# Designing a minibinder against a Sphingobacteriaceae cupin

How can a small helical protein cover a patch of β-sheet rich in leucine and isoleucine while also accommodating the polar loops around it? That was the problem posed by this site on a quercetin dioxygenase-like cupin family protein from Sphingobacteriaceae.

Target sequence, possibly one domain of the protein: MKKITASKLSTIPAPEKYLNGKAWINNFSTGNTAGCDIASVMFEPGARTHWHKHPTVQILLAEKGCGYIQTRGVERELMQPGDMVVIYPGEEHWHGAVPDQLFAHLAIQLEKDEGIISEVTNEEYFAINS

Starting 64-residue minibinder: LSDEEMVRVLEILVENGVPRSKVRKVAKLLLENGFISLDEMVDFVRAEGLMTDEEIERVRKKNQ

Modelled complex:
Amino acid sequence: MKKITASKLSTIPAPEKYLNGKAWINNFSTGNTAGCDIASVMFEPGARTHWHKHPTVQILLAEKGCGYIQTRGVERELMQPGDMVVIYPGEEHWHGAVPDQLFAHLAIQLEKDEGIISEVTNEEYFAINS
Amino acid sequence: LSDEEMVRVLEILVENGVPRSKVRKVAKLLLENGFISLDEMVDFVRAEGLMTDEEIERVRKKNQ
């Protein structure tokens, strides 16, 4: 058995090119290069990823706070602790924290690569008719 | 998050055609990080034919 203690992991800021606002990452995948990645991500209130897609399935498990998730062509949805979202390969999506709460989730994906598409506009984030 | 939800995550990987060796690696990572119990990981890998009984016994001994 190999135990990875969360308090021994380095917390790093999420790269700015992926999001608006700030998010923090703890990676549990001990440097594994076999295409398997497990990370805990915490978005500060109002922070969100850009629209993006992955070449493989991604699974998000909501842990704390409240977040938004949206796939292209679908209404924005809430994520609350205990919710699970499966994002299929090639689905354009974004996720992040609601305006007044942090949002923490576990992310499981088979490859670290992602295709950044565009920033999430305020109209999209707030679900305002444009 | 419940162990049942994490087992469902593993099932989704299998359903999406993820290679069996990668599914086993994810299952082990989830166990190692405390996201699933040993019994639940064993139940999953046995049900999906991902590990032999001998391999399962080695995992149990390693986690004692």
């Amino acid at each position: 058995m190999k135990k990875i203690t969360a308090s021994k992991l380095s917390t790093i800021p999420a790269p700015e090119k992926y999001l608006n606002g700030k998010a923090w990452i703890n990676n549990f995948s001990t440097g594994n290069t076999a295409g398997c990645d497990i990370a805990s991500v915490m978005f500060e209130p109002g922070a969100r990823t850009h629209w993006h897609k992955h070449p493989t399935v991604q699974i998000l498990l909501a842990e704390k706070g409240c977040g938004y998730i949206q796939t292209r062509g679908v209404e924005r949805e809430l994520m609350q602790p205990g919710d699970m979202v499966v994002i299929y390969p090639g689905e354009e999506h974004w996720h992040g924290a609601v305006p007044d709460q942090l949002f923490a989730h576990l992310a499981i994906q088979l490859e670290k690569d992602e295709g950044i598409i565009s920033e999430v506009t305020n109209e999209e984030y707030f679900a305002i008719n444009s | 998050l419940s162990d049942e939800e994490m087992v469902r995550v593993l099932e989704i990987l299998v359903e999406n055609g993820v290679p069996r060796s990668k599914v086993r690696k994810v299952a082990k990572l989830l166990l190692e990080n405390g996201f699933i119990s040993l019994d639940e990981m064993v139940d999953f890998v046995r049900a999906e034919g991902l590990m032999t009984d001998e391999e399962i016994e080695r995992v149990r001994k390693k986690n004692q």

All structures were modelled, and every effect came from comparing those models, with nothing measured. Each step was judged against the parent sequence, meaning the best design up to that point. Mutations always refer to the binder.

## The binder's N-terminus and first two helices

The starting design had no reliable placement on the target, so its residues had no assignable contacts. The first step, L1F/M6A/F35W, enlarged two loop side chains and shortened one in helix 1. Predicted affinity stayed about the same, and the binder remained unplaced.

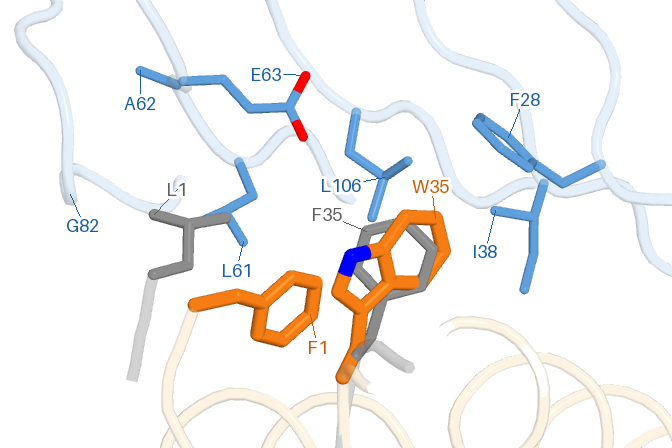
F35W and L1F are shown with target F28, L61, E63 and L106, with old side chains gray, new ones orange and target residues blue. Here and below, any dashes link polar atoms that lie close in one sampled model; the text goes by what most predictions agree on, which may be fewer bonds.

R8E/N33D/N63Y made helices 1 and 2 more acidic and put an aromatic ring in helix 4. Predicted affinity was lower, with no dependable pose to explain why.

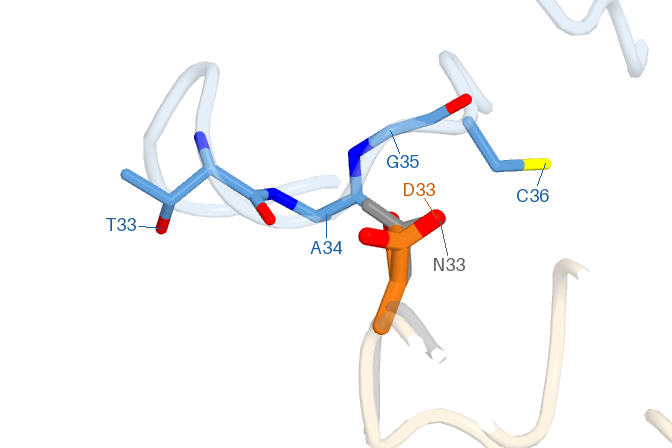
N33D is shown with target T33, A34, G35 and C36, the old binder laid onto the new pose.

L30F exchanged a helix 2 leucine for a bulkier ring. This lowered predicted affinity, and the binding mode stayed unresolved.

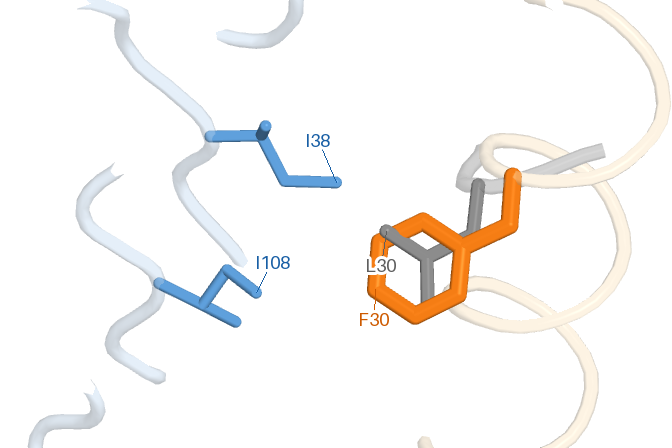
L30F is shown with target I38 and I108.

V9I/L13A/N33A lengthened one side chain in helix 1 and cut another back, while removing an amide from helix 2. The result was lower predicted affinity, again without trustworthy contacts.

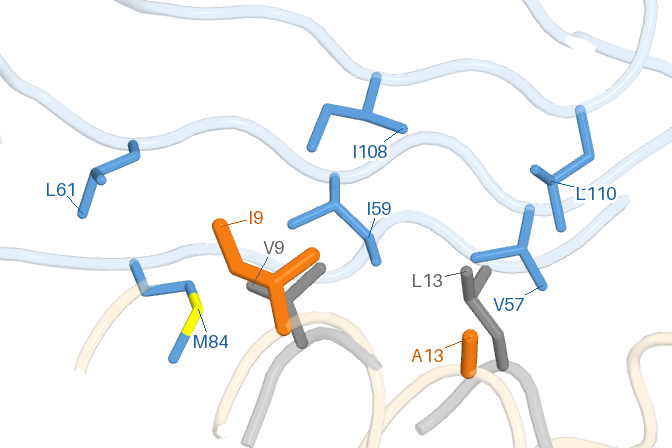
V9I and L13A are shown with target I59, L61, I108 and L110.

K22L/N33F/N63L replaced three polar residues with hydrophobic ones. Predicted affinity fell, and the added nonpolar surface did not settle the binder onto a site.

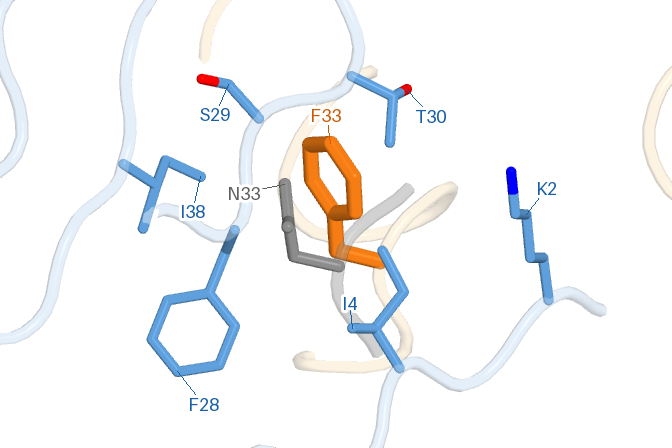
N33F is shown with target F28, S29, T30 and I38, the old binder laid onto the new pose.

E32Q removed a negative charge from helix 2 while preserving the side chain's shape. Predicted affinity hardly moved, and the pose was still uncertain.

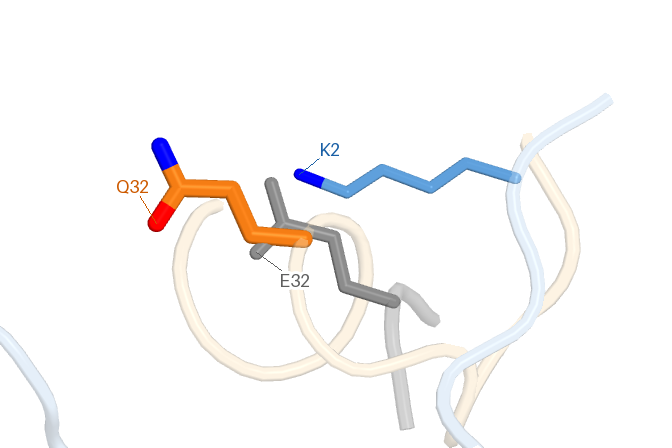
E32Q is shown with target K2.

L1M/E5M/N16E placed methionines at the N-terminus and early in helix 1, with a glutamate farther along. Predicted affinity was far higher, and this became the parent sequence.

The binder now had a well-defined pose. Its M1 lay against target L61 and E63, M5 against target G82, and E16 against target Y88. Flexible, nonpolar methionine plausibly suited the surface around a leucine and a glycine, and may have been easier to bury than the glutamate it replaced at position 5. Because the mutations arrived together, none could be credited individually.

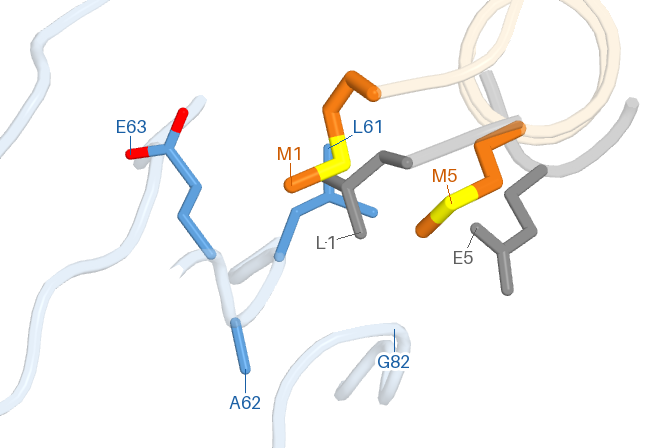
L1M and E5M are shown with target L61, A62, E63 and G82.

## The strand surface and its borders

V9W/L30M/F35I altered three hydrophobic contacts. Binder V9 had sat among target I59, L61, M84 and I108, binder L30 on target I38, and binder F35 on target F28 and L106. Predicted affinity was far lower, and the defined pose disappeared. Tryptophan may have been too large for the valine's enclosed position, although either other mutation could have contributed.

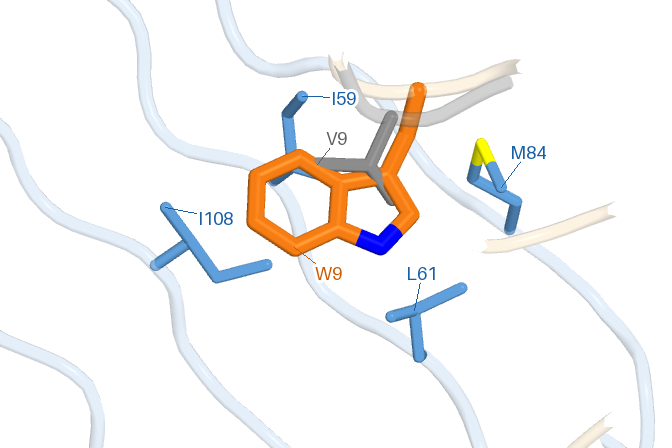
V9W is shown with target I59, L61, M84 and I108, the variant laid onto the earlier design's pose.

M1I put a β-branched side chain where methionine had touched target L61 and E63. Predicted affinity dropped. The isoleucine kept those neighbours and also reached target L106, so the contacts did not explain the loss.

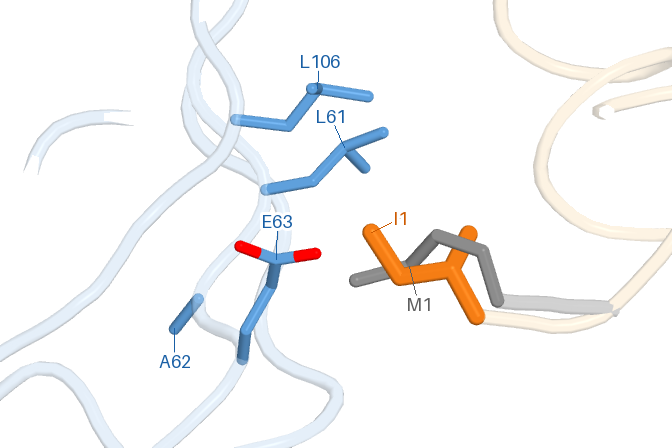
M1I is shown with target L61, A62, E63 and L106.

L13A shortened the leucine that rested on target I59 and L110. On its own, this gave far lower predicted affinity and left no reliable pose. A methyl group probably could not fill the space between those hydrophobic side chains.

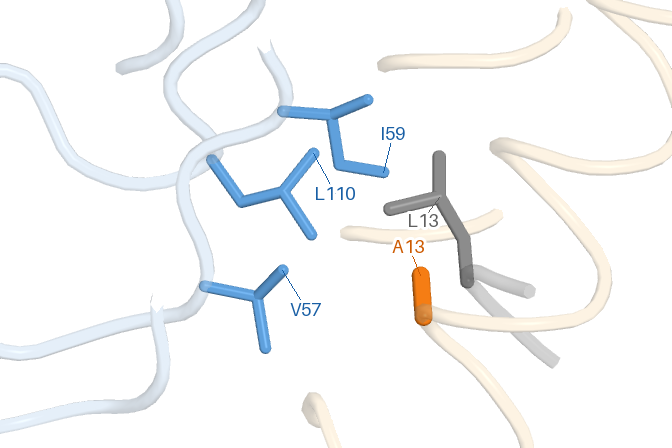
L13A is shown with target V57, I59 and L110.

E16H/L30P/F35L changed the binder's contacts with target Y88, with I38, and with F28 and L106, respectively. Predicted affinity fell steeply, and the binder could no longer be placed with confidence. Proline may have disrupted helix 2, but its effect could not be separated from the loss of the glutamate or the phenyl ring.

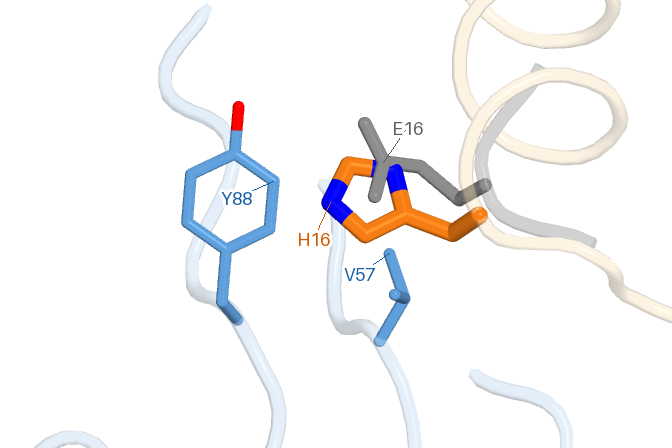
E16H is shown with target V57 and Y88.

In L13V/K22I/F35H, two of the replaced residues were hydrophobic: L13, on target I59 and L110, and F35, on target F28 and L106. The third, K22, had lain along target C36, hydrogen-bonded to the backbone of L110 and formed a salt bridge with E111. Far lower predicted affinity followed, with no clear pose. Isoleucine could make neither of lysine's polar interactions, valine had less reach than leucine, and histidine was more polar than phenylalanine. Any of these might have mattered.

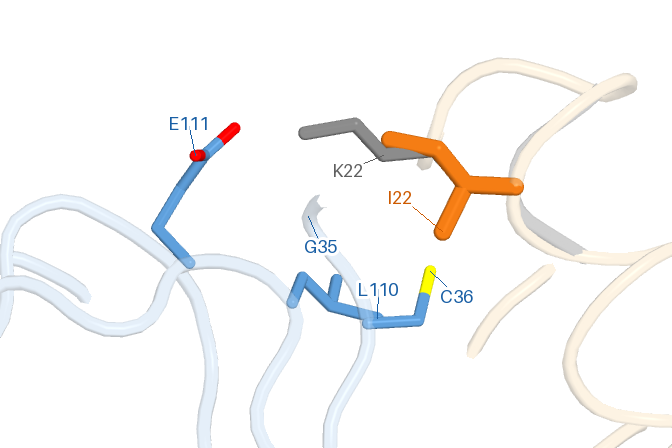
K22I is shown with target G35, C36, L110 and E111, the variant laid onto the earlier design's pose.

I12N substituted an amide for the isoleucine covering target I59 and V86. Predicted affinity was far lower. The asparagine only grazed target M84 and no longer met either original partner, suggesting that this position needed nonpolar bulk to cover the strands.

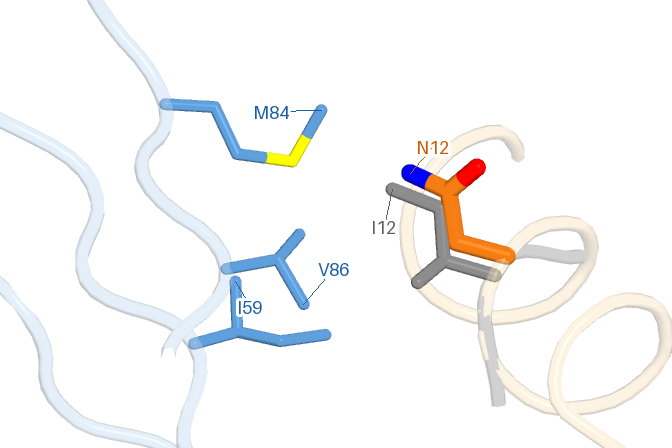
I12N is shown with target I59, M84 and V86.

## The target's T33–C36 loop and M84

K25A trimmed a helix 2 lysine that had leaned on target C36. Predicted affinity was higher, and the mutation was carried into the parent sequence.

The alanine sat against target T33, and other contacts appeared too. Binder L29 reached target C36, binder K22 hydrogen-bonded to the backbone of target A34, and binder E16 met target V57. Removing a long, charged side chain probably let helix 2 fit more snugly against the loop.

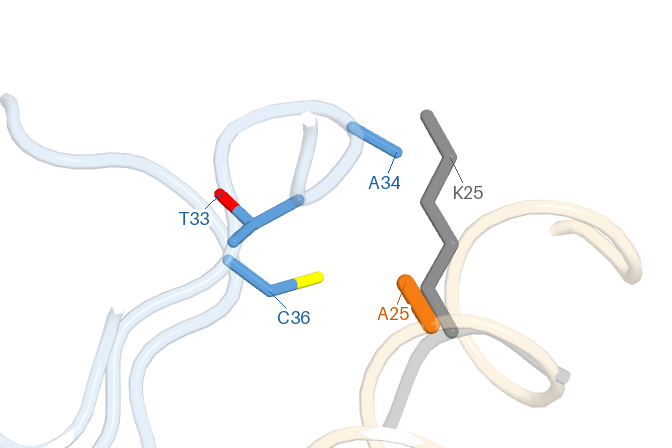
K25A is shown with target T33, A34 and C36.

R8E reversed the charge of the helix 1 residue lying on target M84. Predicted affinity was essentially unchanged, and the parent sequence kept arginine. Glutamate also touched M84, suggesting that the contact relied on the side chain's carbon stem more than on the sign of its charge.

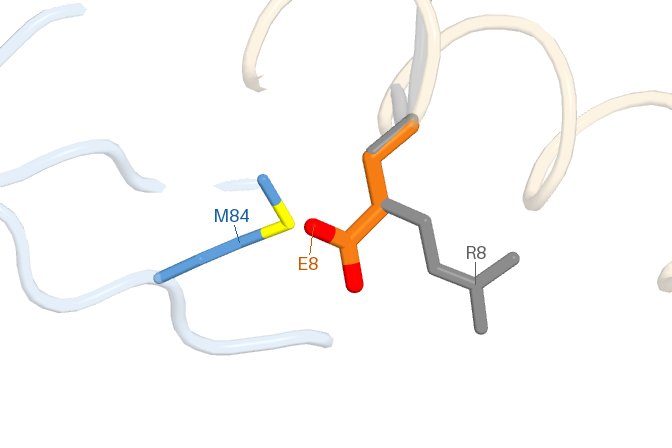
R8E is shown with target M84.

L13R/A25P/F35Y replaced the leucine on target I59 and L110, the alanine on target T33, and the phenylalanine on target F28 and L106. The variant had far lower predicted affinity and no dependable placement. A charge among hydrophobic residues, a proline within a helix and an added hydroxyl were all possible causes.

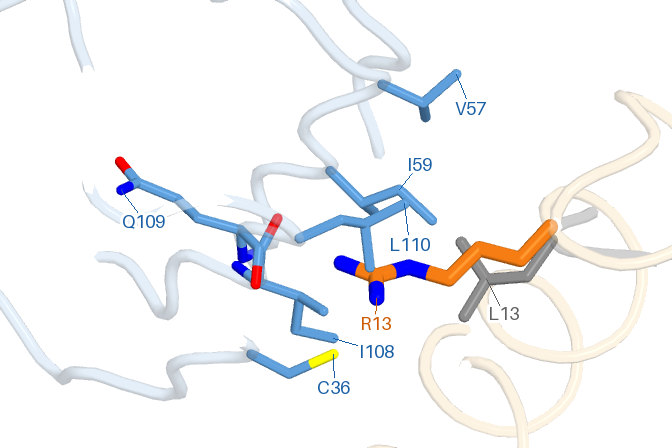
L13R is shown with target V57, I59, I108 and L110, the variant laid onto the earlier design's pose.

A25D introduced a short acidic side chain where alanine had touched target T33. Predicted affinity was lower. Aspartate still met T33, and binder E16 gained a hydrogen bond to target Y88. However, binder L13 lost contact with target L110, E16 with target V57, and K22 with target C36. Since alanine outperformed both lysine and aspartate, a small, uncharged residue seemed to fit best beside this loop.

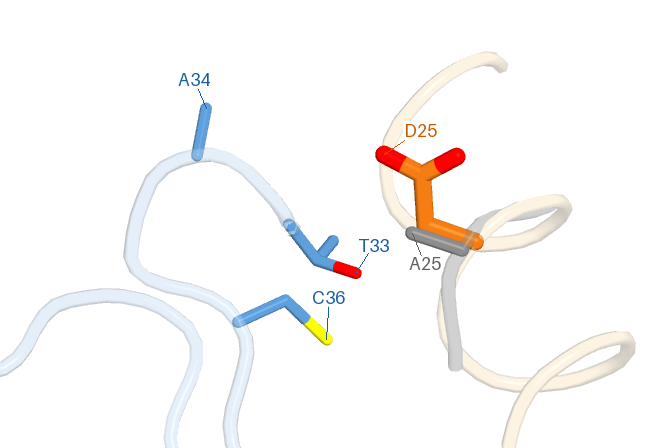
A25D is shown with target T33, A34 and C36.

## The complete interface

The best design carried L1M/E5M/N16E/K25A. It had a confidently modelled interface and far higher predicted affinity than the starting design.

Final binder sequence: MSDEMMVRVLEILVEEGVPRSKVRAVAKLLLENGFISLDEMVDFVRAEGLMTDEEIERVRKKNQ

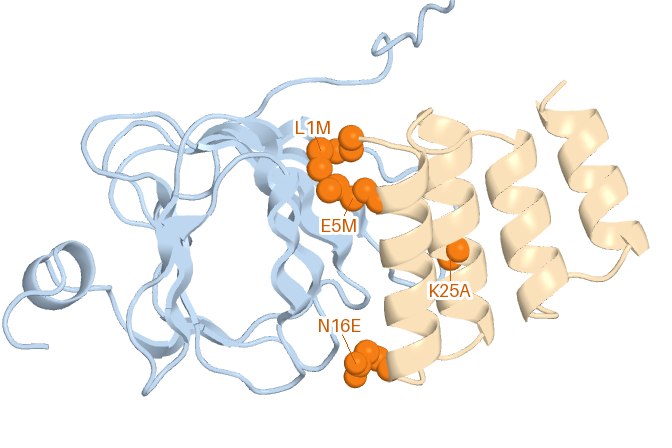
The whole final complex is shown with the target pale blue, the binder pale orange and the side chains that differ from the start as orange spheres.

The predictions favored an aliphatic face on helix 1, with binder V9, I12 and L13 gathered around target I59. The clearest evidence was for I12 and L13, where a single polar or shortened replacement, respectively, was very costly. Toward the N-terminus, binder M1, M5 and M6 covered target L61, with methionine preferred to isoleucine at position 1. Binder E16 met target V57 and Y88, while position 8 accepted either charge.

On helix 2, the models favored small, neutral alanine at position 25, next to target T33. Binder V26, L29 and L30 covered target C36, I38 and I108 between them. Binder K22 supplied a long, basic side chain for target E111 and the nearby backbone, N33 hydrogen-bonded to the backbone of target F28, and F35 set an aromatic ring against target F28 and L106. These roles rested mainly on modelled contacts, because none of those five-position contacts beyond A25 was tested by a single mutation once the pose was defined.

The predictions argued against shrinking the central hydrophobic side chains or making them polar, and against a charge at position 25. Less certainly, since the evidence came from combined mutations, they also disfavored a large ring at position 9, proline in helix 2, and replacing K22 or F35.